# Binder changes against ribosome-binding factor A

The target is ribosome-binding factor A from the endosymbiont GvMRE of Glomus versiforme.

Target sequence: MLVKTNFHHARLESLYTREIALIFQKLIQQKELPLFSISYCSLSTKAENLKVYLVFTNEKDQKYLNFISKNYLPVVKKHLAKSKKFARLPKIILLLDQELKKISDLEKIIQKIQ

Starting minibinder sequence: SEEEDAEEDAGLTGQEKPHRRYLRRRANRILRALRPLVDQAKASGSQAELDLMRQVLAIAIDAFAGLRRQRRQAAQLMAYLNQ

The two are predicted to dock like this:
Amino acid sequence: MLVKTNFHHARLESLYTREIALIFQKLIQQKELPLFSISYCSLSTKAENLKVYLVFTNEKDQKYLNFISKNYLPVVKKHLAKSKKFARLPKIILLLDQELKKISDLEKIIQKIQ
Amino acid sequence: SEEEDAEEDAGLTGQEKPHRRYLRRRANRILRALRPLVDQAKASGSQAELDLMRQVLAIAIDAFAGLRRQRRQAAQLMAYLNQ
């Protein structure tokens, strides 16, 4: 049963990722937002929180991310609700993707141990 | 599996897919390096070595948050270490 539960959770996570990516692509194409991408999303175990990790083509800081969160996250939530693909929307949190840095730091730790 | 990795990337476009493959390749290399270190720590019975490897594996699980299969493999190593 745990494997079955993980498949449903993973599929829901991917569906959120795709739907949010489509909404952002539309806003970018309409010139409302500059170019950026979703690196990945992480849906909490009970599907109450969705973390959306963003990658910007130019150096952007937390200040720009906060602008998108304040001004465009309501638009994203409205589109998700209108799609009727989701029974209950999670809290959506936009974050800067730090995955490359974390992997690099971990490689350094392992090198010191070996 | 390759199928699981591809499903994970299904919502991605453009240059993000090659970037994800690059990160996944590095994560797989990390996992290959971690397995013998976990075996050594477990065989040693040393609490200090076990604690170090728990810390390293916790870091790996966090670092692989966007790489579902690789994160699961790190978590499996943690479970094995704690047996």

All structures and binding effects described here are computational predictions, not measurements.

## Arg72 to Glu

Changing Arg72 to Glu makes for essentially unchanged predicted binding. Neither side chain at this position in binder helix 4 keeps contact with the target, which may explain why reversing the charge matters so little. The starting design remains the current lead.

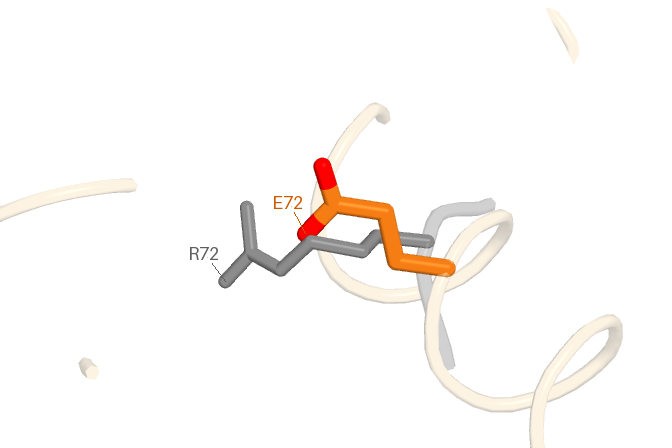
Binder Arg72 to Glu, with the old side chain gray and the new one orange; target residues, blue when drawn, are too distant to appear. These views use one predicted model apiece and draw its polar contacts as dashes; the discussion ignores those that don't recur across predictions.

## Leu23 to Phe

In the modelled complex, the Leu23 to Phe mutant binds about as favorably as the current lead. From helix 2, either side chain rests against target Glu99, Leu100 and Ile103. The larger ring finds no new partner, and binder Phe64 and Gly66 lose contact with target Ile103 and Glu99, respectively. Leucine is kept.

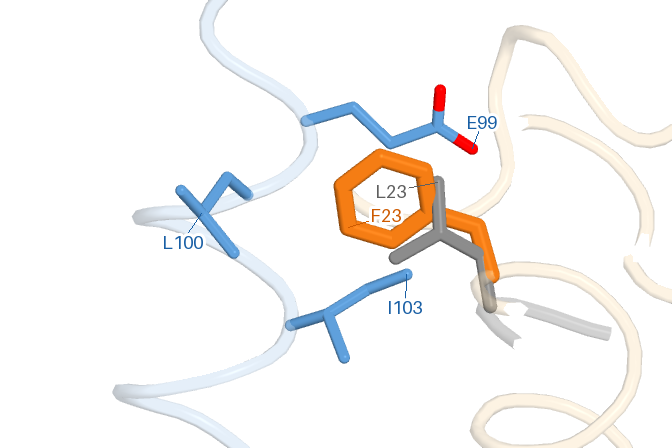
Binder Leu23 to Phe beside target Glu99, Leu100 and Ile103.

## Phe64 to Trp

The prediction for Phe64 to Trp is that binding is largely unaffected. Both rings, in helix 3, cover the hydrophobic target residues Ile103 and Leu106, although binder Leu23 loses touch with target Glu99. The site appears to tolerate extra bulk without rewarding it, and phenylalanine stays.

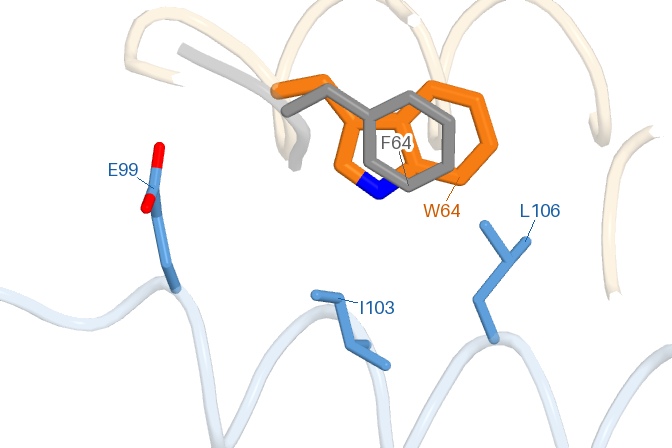
Binder Phe64 to Trp with target Glu99, Ile103 and Leu106.

## Gly66 to Ser

Gly66 to Ser gives what is predicted to be a better binder than the current lead. Glycine, in a binder loop, hydrogen-bonds to target Glu99 through its backbone, whereas serine offers a hydroxyl, a suitable partner for a carboxylate.

Elsewhere, binder Gln15 settles against target Glu13 and gains hydrogen bonds to it and to Thr17. Binder Glu16 leaves target Ser37, and binder Arg20 leaves target Ser39 and Tyr40. The benefit may come from this rearrangement as much as from the serine's own bond. The mutant becomes the current lead.

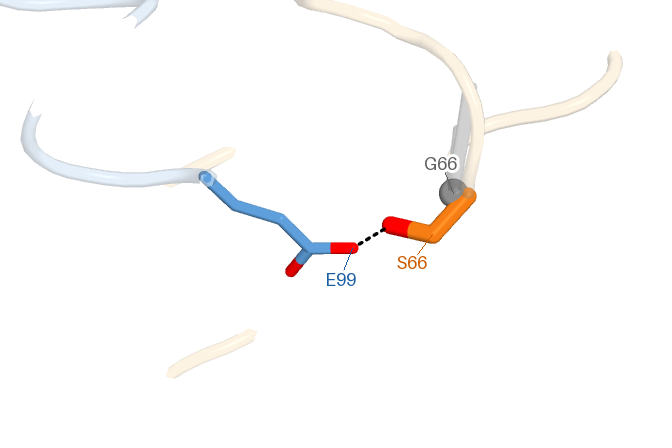
Binder Gly66 to Ser near target Glu99, with the old binder overlaid on the new pose.

## Ala33 to Gly

After Ala33 to Gly, the binder is expected to roughly match the current lead in affinity. This helix 2 alanine only grazes target Ile110 and Gln114, so its methyl group probably contributes little. Binder Gln15 fits less closely against target Glu13, and binder Glu16 loses its contact with target Ser42, without evident cost. Alanine is retained.

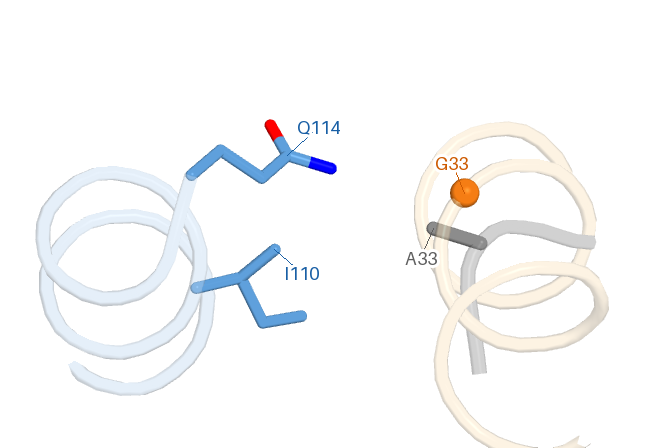
Binder Ala33 to Gly with target Ile110 and Gln114.

## His19 to Val

Against this target, His19 to Val makes for a worse predicted binder. In the current lead, this helix 2 histidine lies against target Tyr40 and hydrogen-bonds to Asp97. Valine, short and nonpolar, does neither and meets target Val55 instead. Binder Gln15 loses target Glu13 and Thr17, and new contacts from binder Tyr22 to target Phe56, Thr57 and Asn58 apparently fail to compensate.

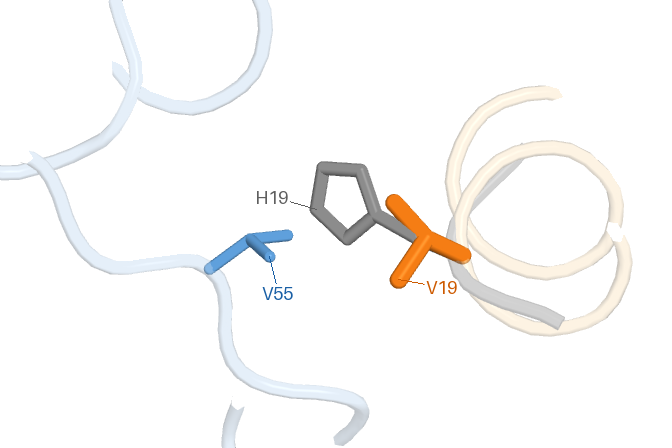
Binder His19 to Val near target Val55, with the old binder overlaid on the new pose.

## His19 to Met

In the computed complex, the His19 to Met mutant binds less favorably than the current lead. Methionine preserves the contact with target Tyr40 but cannot donate a hydrogen bond to Asp97. Binder Gln15 also loses its bonds to target Thr17 and the Cys41 backbone. Covering the tyrosine therefore seems insufficient without the surrounding polar contacts.

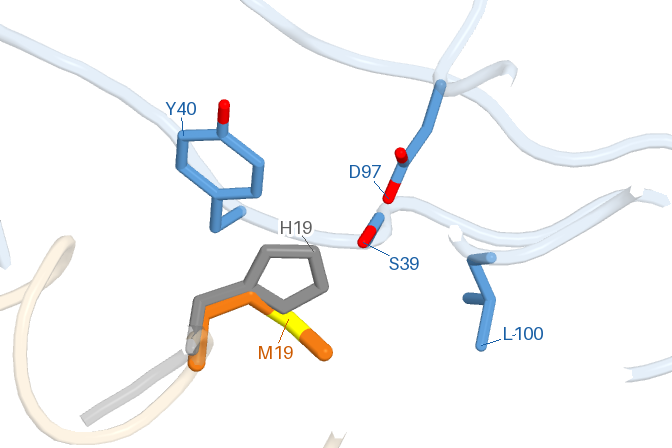
Binder His19 to Met with target Ser39, Tyr40, Asp97 and Leu100.

## Ala33 to Pro

The predicted result of Ala33 to Pro is poorer binding. Proline sits more firmly against target Gln114 than alanine does, but it lacks the backbone amide hydrogen that a regular helix needs. A disturbance of helix 2 could explain why binder Gln15, far along the same helix, loses contacts with target Glu13, Thr17 and Cys41.

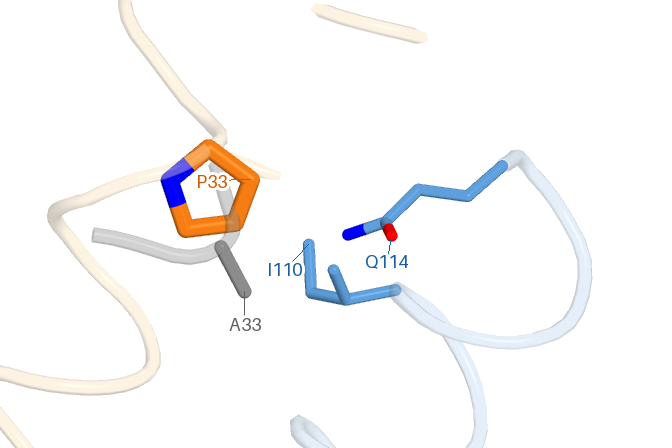
Binder Ala33 to Pro beside target Ile110 and Gln114.

## Glu16 to Trp

Glu16 to Trp is expected to give a poorer binder than the current lead. The helix 2 glutamate touches and hydrogen-bonds to target Ser42. Tryptophan instead lies against target Ser37, Val55, Phe56 and Thr57, the binder moves, and its Gln15 parts from target Glu13 and Thr17. Because Ala33 to Gly loses the Ser42 contact without penalty, the displacement is the more plausible cause.

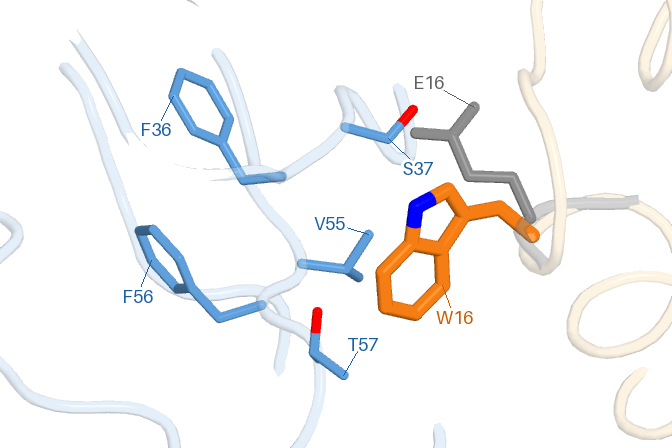
Binder Glu16 to Trp with target Phe36, Ser37, Val55, Phe56 and Thr57, the old binder overlaid on the new pose.

## His19 to Phe

After His19 to Phe, the binder is predicted to lose affinity relative to the current lead. Phenylalanine exchanges target Tyr40 and Asp97 for Val55 and Leu100, and binder Gln15 again loses hydrogen bonds. Valine, methionine and phenylalanine all lack histidine's polar ring nitrogens, suggesting that neither hydrophobicity nor aromatic shape replaces the bond to target Asp97. Histidine stays.

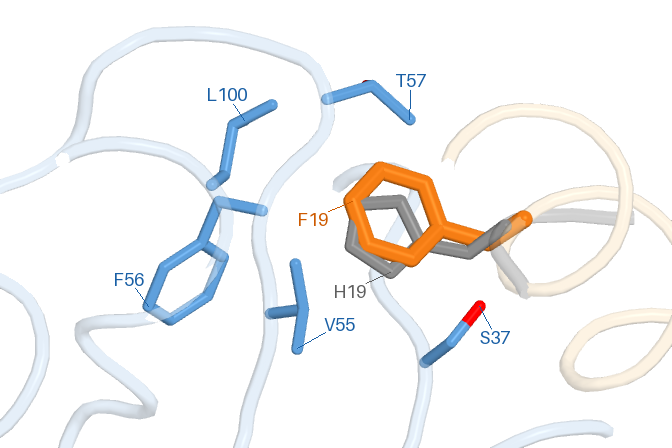
Binder His19 to Phe with target Ser37, Val55, Phe56, Thr57 and Leu100, the old binder overlaid on the new pose.

## Gln15 to Tyr

Gln15 to Tyr makes for worse computed binding to the target. This helix 2 glutamine rests against target Glu13 and Tyr40. Its backbone hydrogen-bonds to Glu13, and its side chain to target Thr17 and the Cys41 backbone. Tyrosine gives all this up and merely brushes target Gln25, probably because its rigid ring cannot mimic an amide that donates and accepts hydrogen bonds through separate atoms.

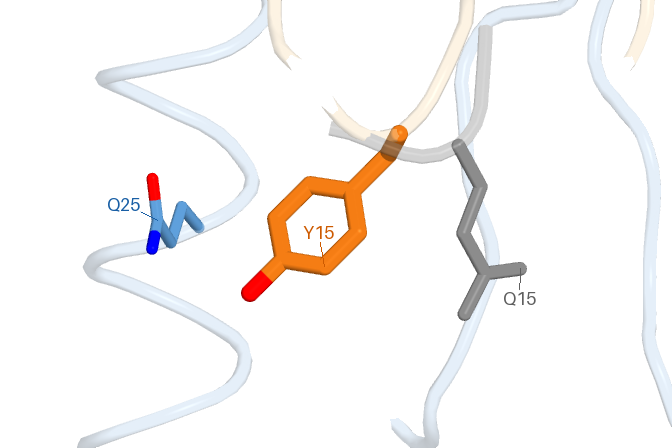
Binder Gln15 to Tyr near target Gln25, with the old binder overlaid on the new pose.

## Glu3 to Ala

In the modelled complex, the Glu3 to Ala mutant binds more favorably than the current lead. Neither residue, in helix 1, has a lasting partner on the target, so the contacts do not explain the gain. Alanine favors helices and might ease repulsion in this acidic stretch, but that is conjecture. The mutant, which also carries Ser66, becomes the current lead.

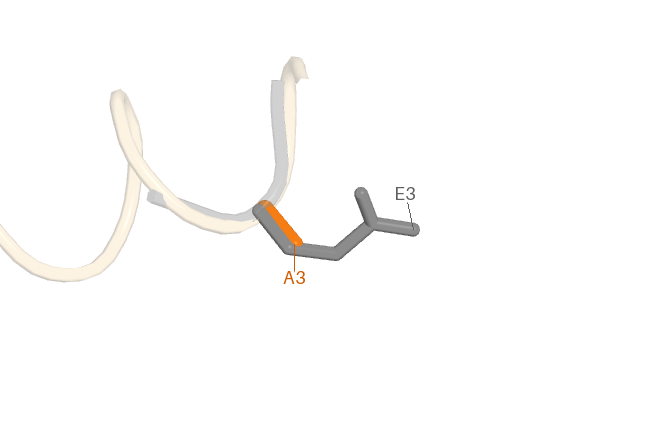
Binder Glu3 to Ala, with no target residue near enough to draw.

## Arg21 to Ala

For Arg21 to Ala, the prediction is much poorer binding. Although it lies in helix 2 among interface residues, the position engages the target neither before nor after the change. The contacts leave this large loss unexplained, and arginine is kept.

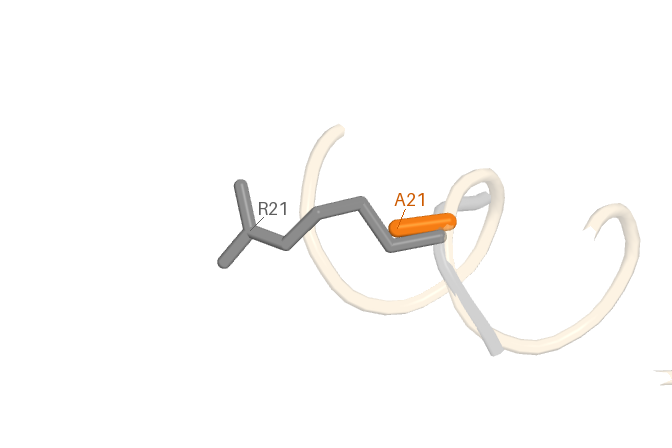
Binder Arg21 to Ala, with no target residue in drawing range.

## Val38 to Ile

Val38 to Ile yields what is expected to be a poorer binder than the current lead. Neither side chain at this helix 2 position consistently reaches the target. The added carbon might crowd the binder's own fold, but the interface offers no explanation.

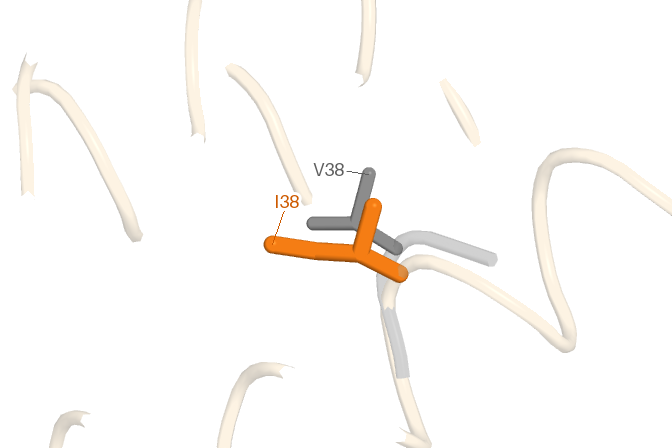
Binder Val38 to Ile, with the target too distant to show.

## Glu8 to Asn

After Glu8 to Asn, the binder is predicted to show a large loss in affinity relative to the current lead. This helix 1 position has no persistent target partner in either form, yet the binder repositions. Its Gln15 loses hydrogen bonds to target Glu13, Thr17 and Cys41, while its Glu16, Arg20 and Ala65 pick up target Ser37, Ser39 and Tyr40, respectively. That exchange may account for the loss, although how the change triggers it is unclear.

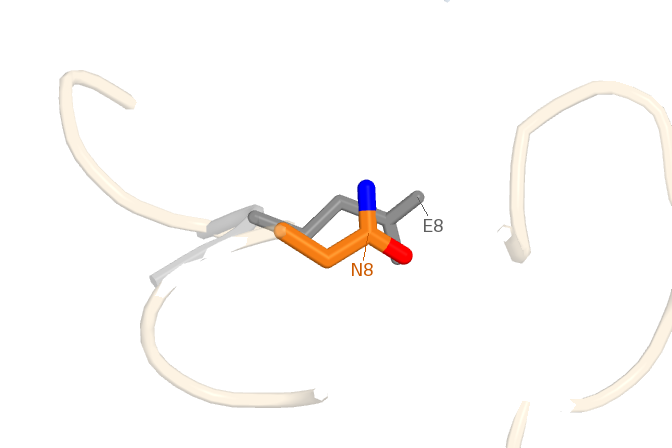
Binder Glu8 to Asn, with the old binder overlaid on the new pose and no target residue near enough to draw.

## Gln15 to Gly

Against the target, Gln15 to Gly makes for a worse predicted binder. Glycine keeps none of glutamine's contacts with target Glu13, Thr17, Tyr40 and Cys41, and binder Glu16 loses its hydrogen bond to target Ser42. Since removing the side chain and enlarging it are both unfavorable, glutamine's specific interactions appear to be what matters.

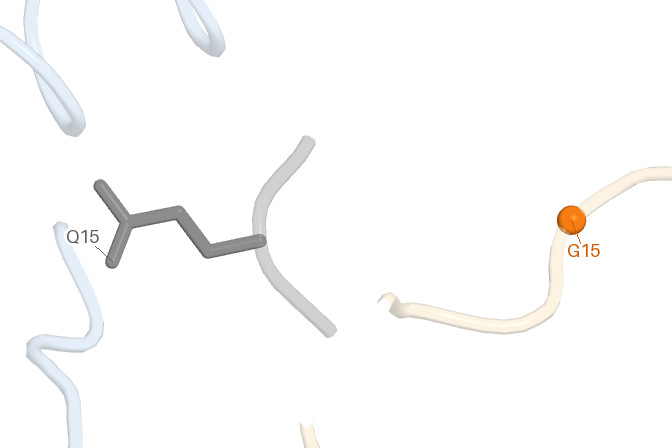
Binder Gln15 to Gly, with the old binder overlaid on the new pose and no target residue in drawing range.

## Ile59 to Val

In the computed complex, the Ile59 to Val mutant binds less favorably than the current lead. Both residues touch target Leu106 from helix 3, so no lost partner explains the result. Valine is one carbon smaller and may fill this hydrophobic site less completely.

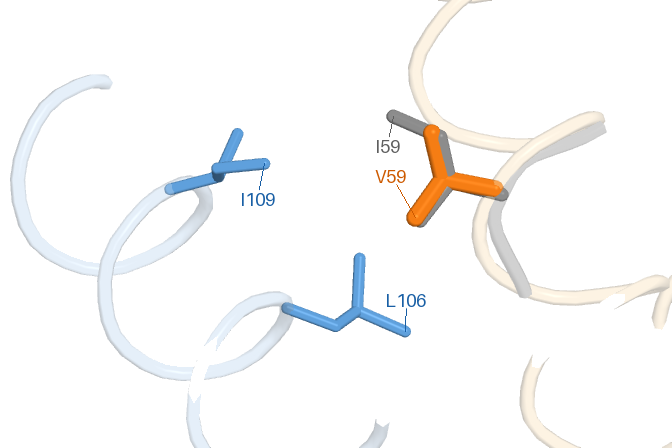
Binder Ile59 to Val beside target Leu106 and Ile109.

## Gln15 to Phe

The computed outcome of Gln15 to Phe is much poorer binding. The nonpolar ring abandons glutamine's partners and only skims target Ser37. The binder also shifts, separating its Glu16 from a hydrogen bond with target Ser42 and its His19 from target Tyr40 and Asp97. Losing the Gln15 and His19 interactions together may explain the size of the effect.

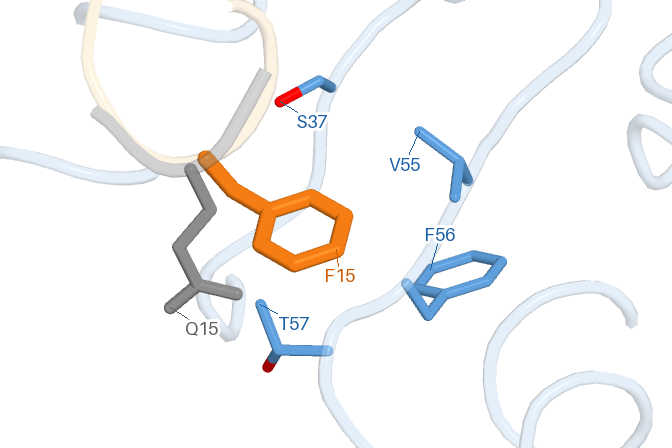
Binder Gln15 to Phe with target Ser37, Val55, Phe56 and Thr57, the old binder overlaid on the new pose.

## The resulting design

The best design overall carries Gly66 to Ser and Glu3 to Ala. It is predicted to bind far better than the starting design, and its interface is modelled with confidence.

Final sequence: SEAEDAEEDAGLTGQEKPHRRYLRRRANRILRALRPLVDQAKASGSQAELDLMRQVLAIAIDAFASLRRQRRQAAQLMAYLNQ

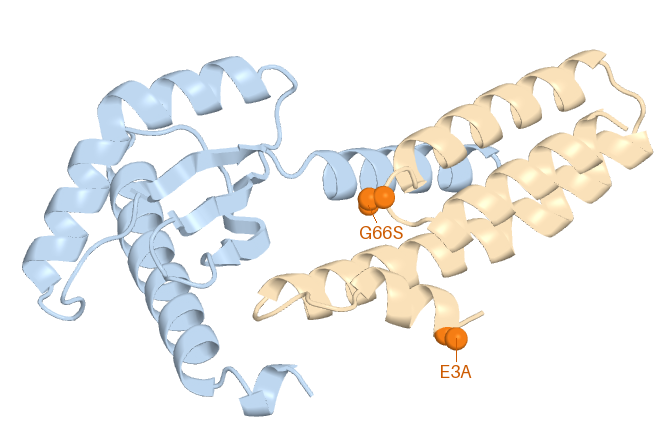
The whole final complex, with the target pale blue, the binder pale orange and the side chains that differ from the start as orange spheres.

## What the predictions favor

The predictions favor a hydrophobic face along the target helix running from Glu99 to Ile113. Binder Leu23 and Phe64 meet target Ile103; binder Ile30, Ile59 and Phe64 meet target Leu106; binder Ile30 and Leu34 cover target Ile110; and binder Leu37 and Leu52 cover target Ile113. Salt bridges join binder Arg26 to target Glu107 and binder Asp62 to target Lys102. Most of these roles rest on the modelled structure alone. Where tested, extra bulk at binder positions 23 and 64 adds nothing, and position 59 prefers isoleucine to valine.

They also favor specific polar side chains on the binder: glutamine at 15 for target Glu13, Thr17 and Cys41, histidine at 19 for target Tyr40 and Asp97, and serine at 66 for target Glu99. Away from the interface, they prefer alanine at binder position 3 and the retention of Glu8, Arg21 and Val38. The binder changes to avoid are aromatic residues or glycine at 15, tryptophan at 16, nonpolar replacements at 19 and proline at 33, all of which disrupt the modelled hydrogen bonds of Gln15.